# Designing a minibinder against ribonuclease D

How can a small protein grip an exposed β-strand flanked by both greasy and charged side chains? This site on ribonuclease D from Bacteroidota called for backbone hydrogen bonding, nonpolar packing and charge pairing at once. All structures and binding effects described here were computed, and none was measured.

Target: MADLIKHSRLGFDTETKPAFKRGQTHKVALMQLSTMEVCYLFRLNKIGYPDELDEIICNPDIKKIGLSLRDDFAAIRKRSDKKPQNFIDLQSFVDEYDIDDNGLQRIYAILFGKKISKNQRLSNWEASVLSEAQKNYAAMDAWACLRIYNHLISNGSE

Starting binder: SEAVRRFREAFRRSRRELEEERRSGSSSRASRERLMANAFEALALLLPLRRQPADELSASEFRRHFREVARFMSAFGLDVKLVSFADQ

The 88-residue binder laid its strand along target residues E37 to R43, while its second and third helices covered the neighboring surface.

## E41I and L43V

In helix 2, binder E41 had no steady target contact, and L43 packed against target Y40. The replacements were predicted to be tolerated, and the starting design remained the running best. V43 still reached Y40, while I41 only grazed target A2, suggesting little change in packing.

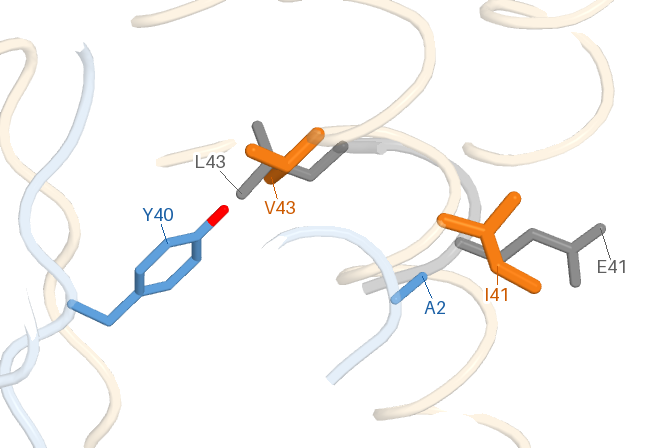
L43V and E41I near target A2 and Y40, with old side chains in gray, new ones in orange and target residues in blue. Only one of the repeated predictions is pictured each time, with dashes for its possible hydrogen bonds; some don't hold up in repeat predictions, and the text doesn't count them.

## D79G and A86V

Binder D79 paired its backbone with target L41 and formed a salt bridge with K135; binder A86 brushed target W143. This variant was a large predicted loss. The binder shifted: G79 now paired with target R43, K81 with target L41, and V86 with target E37. Glycine is flexible and a poor strand former, which may have let the pairing slip out of register.

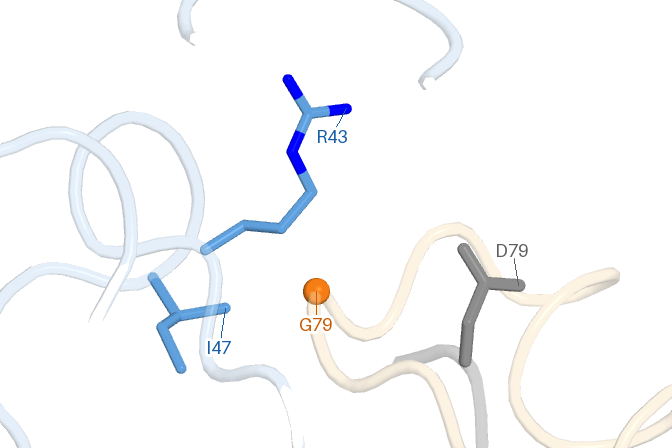
D79G near target R43 and I47, with the old binder laid onto the new pose.

## E33R and L78I

Binder E33 sat close to the like-charged target E52, and binder L78 rested on target F42. The variant ranked higher and became the running best. R33 formed a salt bridge with E52, while I78 touched target F42 and I47. Turning repulsion into attraction probably helped, and β-branched isoleucine suits a strand, but the two effects were not separated.

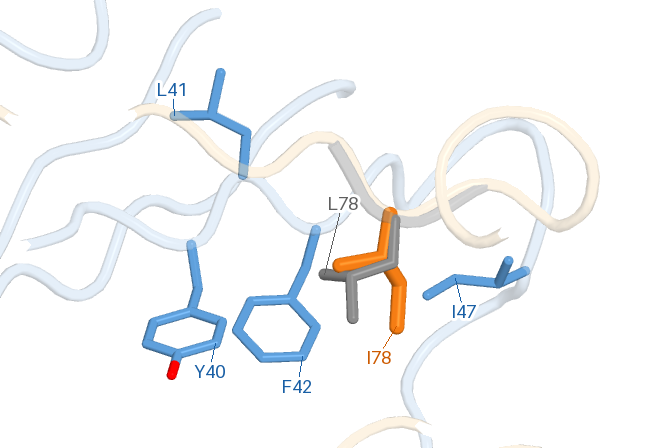
L78I with target Y40, L41, F42 and I47.

## F40H and V83I

Binder F40 packed on target M1, Y40 and F42. Binder V83 paired its backbone with target E37 and lay against V38 and W143. Together the replacements were predicted to be advantageous, and both were carried forward. H40 gave up F42 but hydrogen-bonded to the M1 backbone, and I83 kept valine's partners. Elsewhere, binder R50 bridged to target E37, and binder D87 settled on target M140 and W143. The new polar bond or isoleucine's extra bulk could have contributed.

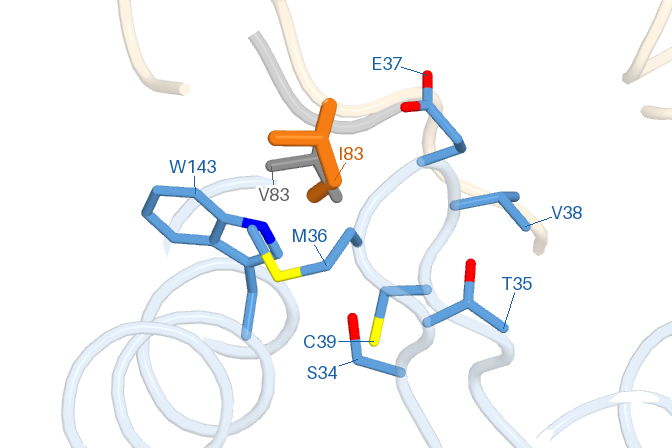
V83I with target E37, V38, W143 and nearby residues.

## R33Y and F66M

In the running best, binder R33 bridged to both target D51 and E52, and binder F66 packed on target V38. By the model, this variant was far less likely to bind. Y33 lay against target P50 without charge pairing, and M66 made no steady contact. Losing electrostatic and nonpolar anchors together plausibly explained the drop.

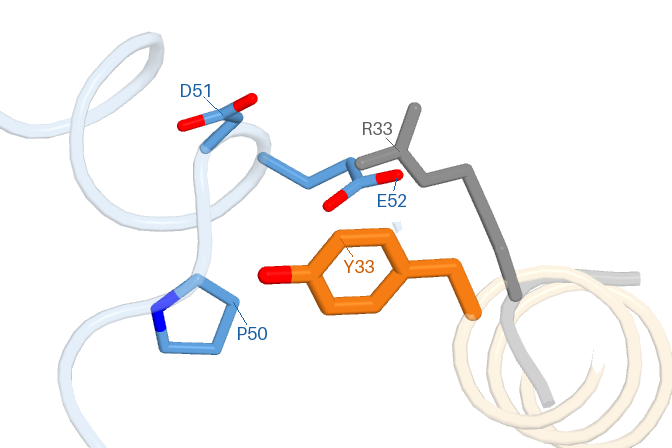
R33Y with target P50, D51 and E52.

## R33L and G77V

This variant changed binder R33, the partner of target D51 and E52, and G77, whose backbone bonded to target R43. It ranked much lower. L33 scarcely reached E52; V77 packed on target R43, K46 and I47 but lost the backbone bond. The added nonpolar contact apparently could not repay the missing polar interactions.

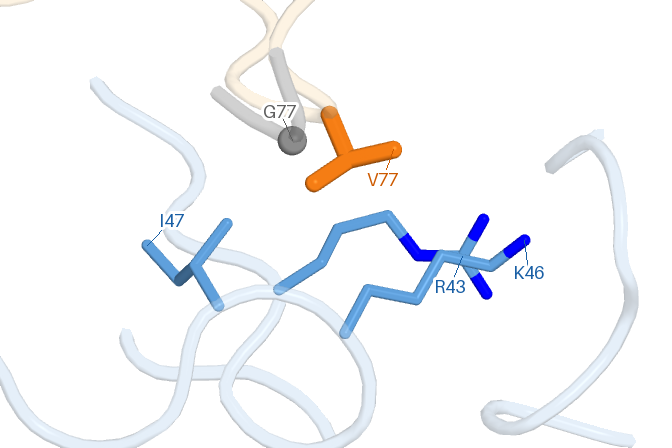
G77V with target R43, K46 and I47.

## L43A and D87N

Binder L43 covered target Y40, and binder D87 lay on target M140 and W143. The result was a predicted loss. A43 hardly touched Y40, whereas N87 kept its packing and added a backbone bond to target R147. Alanine's small size seemed the likelier cause, although asparagine also removed a charge.

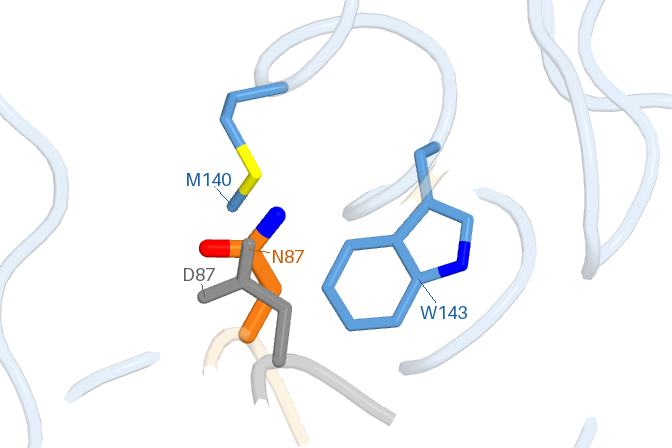
D87N with target M140 and W143.

## F66M and K81L

Binder F66 rested on target V38. Binder K81 paired its backbone with target C39, while its side chain engaged E132, N136 and A139. The replacements were predicted to be damaging. M66 again lost contact. L81 kept the strand pairing and packed more widely, but could neither bridge to E132 nor hydrogen-bond to N136. Either change could have been responsible.

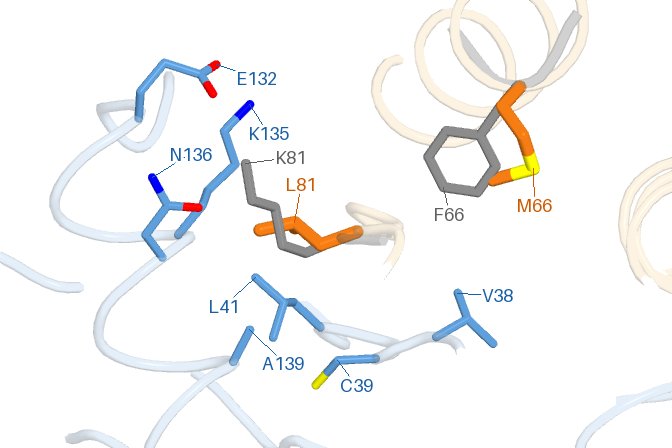
K81L and F66M with target V38, C39, E132, N136 and nearby residues.

## R33Y and E41Y

Binder R33 held target D51 and E52, while binder E41 skimmed target A2. This variant ranked lower than the running best. Y33 hydrogen-bonded to the backbone of target I47, and Y41 remained marginal. The missing salt bridges were again the natural suspect.

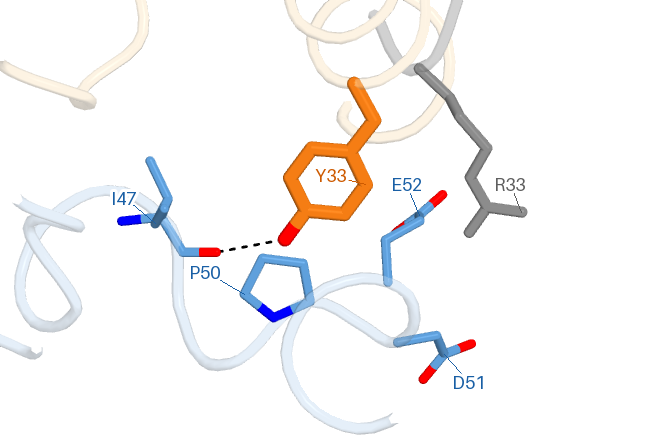
R33Y with target I47, P50, D51 and E52.

## H40N and G77Q

Binder H40 bonded to target M1 and packed on M1 and Y40; binder G77 paired with target R43. By the model, the variant was less likely to bind. N40 made only glancing contacts, while Q77 preserved the backbone bond and reached target K46 and I47. Losing the ring's packing may have mattered, though position 77 might also prefer glycine's backbone freedom.

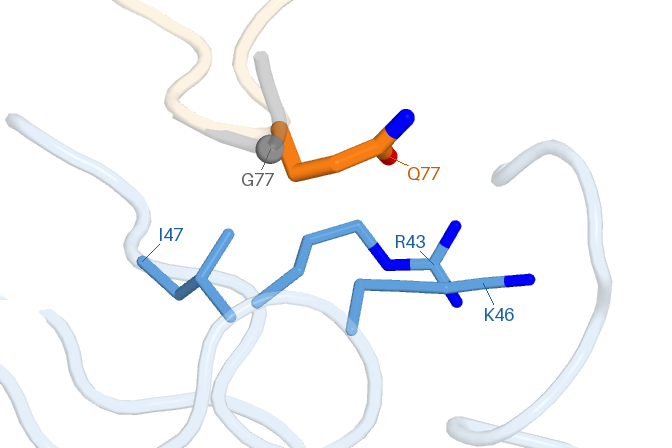
G77Q with target R43, K46 and I47.

## L47Y and D79Y

Binder L47 nestled against target D3 and V38, and binder D79 lay on target L41 and K135. The pair was predicted to be severely damaging. Y47 left its old partners and hydrogen-bonded to target E37. Y79 kept the strand pairing and added hydrogen bonds to target R43 and L130. These gains did not explain the outcome; lost leucine packing or difficulty accommodating the rings might have.

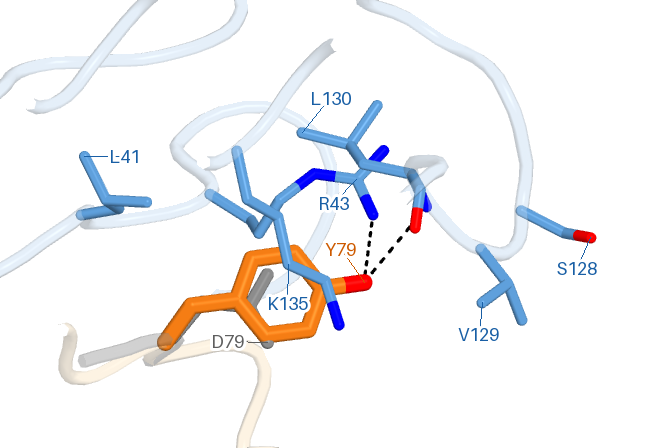
D79Y with target L41, R43, L130, K135 and nearby residues.

## A44Y and F76Y

Binder A44 fitted against target A2 and D3, and binder F76 lightly touched target I47. A predicted loss followed. Y44 extended to target K6, while Y76 stayed peripheral. Binder H40 and R50 lost their polar links, perhaps because the larger residue at 44 nudged helix 2, but the cause was unclear.

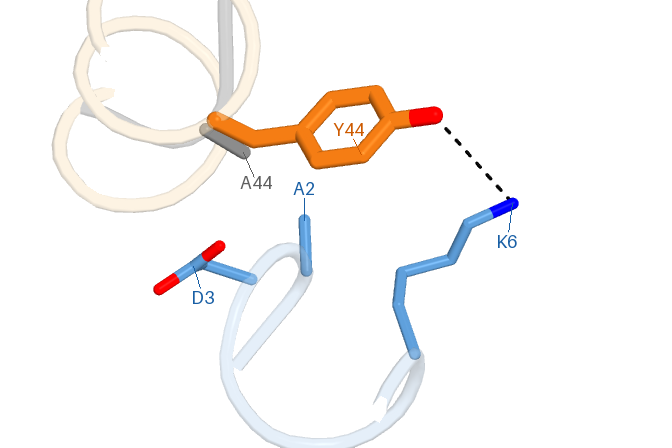
A44Y with target A2, D3 and K6.

## R33K and L43V

Binder R33 spanned target D51 and E52, and binder L43 met target Y40. The variant ranked lower. K33 bridged only to E52, while V43 retained Y40. Since L43V had been tolerated in an earlier combination, lysine was the likelier culprit: arginine's broad guanidinium group can more readily engage neighboring carboxylates.

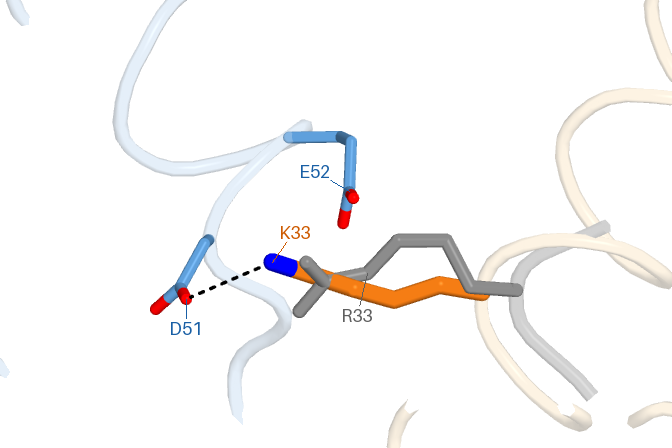
R33K with target D51 and E52.

## E41L and R51M

Binder E41 grazed target A2, and binder R51 formed a salt bridge with target E37. The variant ranked about level with the running best, which was retained. L41 packed on A2, M51 lost contact, and binder R50 also released E37. Those bridges were perhaps dispensable, or the new packing offset their loss.

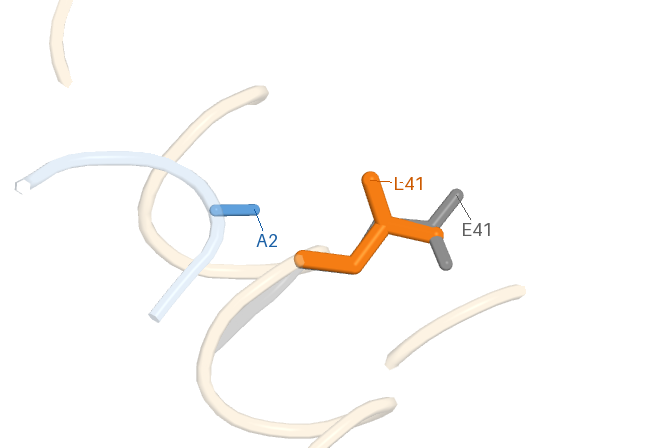
E41L with target A2.

## I78V and D79H

Binder I78 contacted target F42, and binder D79 paired with target L41 and lay against K135. Both replacements together were predicted to be tolerated, leaving the running best unchanged. V78 kept F42, and H79 preserved the pairing while also reaching target R43. Position 79 therefore seemed not to need an acid.

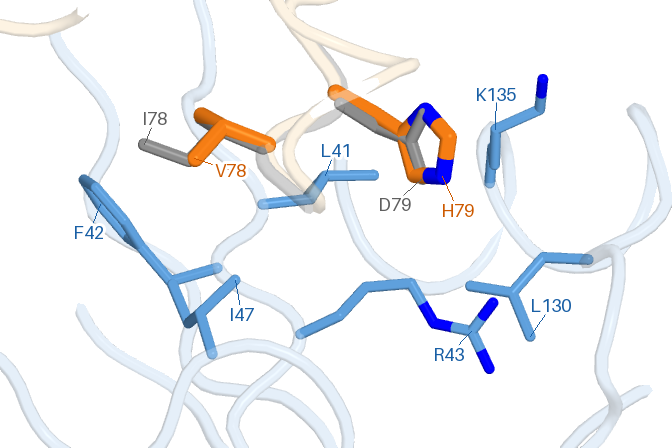
D79H and I78V with target L41, F42, R43, K135 and nearby residues.

## The final design

The best design overall carried E33R, F40H, L78I and V83I. It ranked higher than the start, and its interface was predicted with confidence.

Final binder: SEAVRRFREAFRRSRRELEEERRSGSSSRASRRRLMANAHEALALLLPLRRQPADELSASEFRRHFREVARFMSAFGIDVKLISFADQ

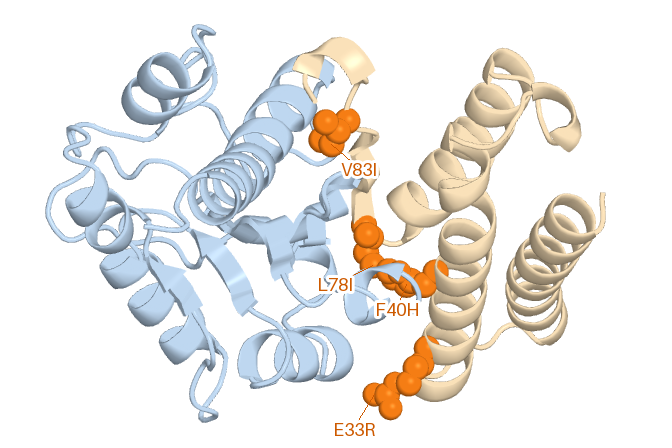
The final complex, with the target in pale blue, the binder in pale orange and side chains that differ from the start as orange spheres.

## What this target wants

Because replacements came in pairs, preferences at single positions remain inferences. The predictions favor a binder whose residues 77, 79, 81 and 83 pair in register with target R43, L41, C39 and E37. Along that stretch they favor glycine at 77, β-branched nonpolar residues at 78, 80 and 83, aspartate or histidine at 79, and lysine at 81 facing target E132 and N136.

On the binder's helices, they favor arginine at 33 for target D51 and E52, histidine at 40 for target M1 and Y40, and leucine or possibly valine at 43 for Y40. Alanine at 44 suits target A2 and D3, while leucine at 47 and phenylalanine at 66 cover target V38. Binder positions 41 and 51 appear more permissive.

The predictions argue against replacing R33, putting glycine at 79, shrinking 43 to alanine, using methionine at 66, or introducing tyrosine at 44, 47 or 79. Extra contacts were seldom enough when an existing anchor was lost.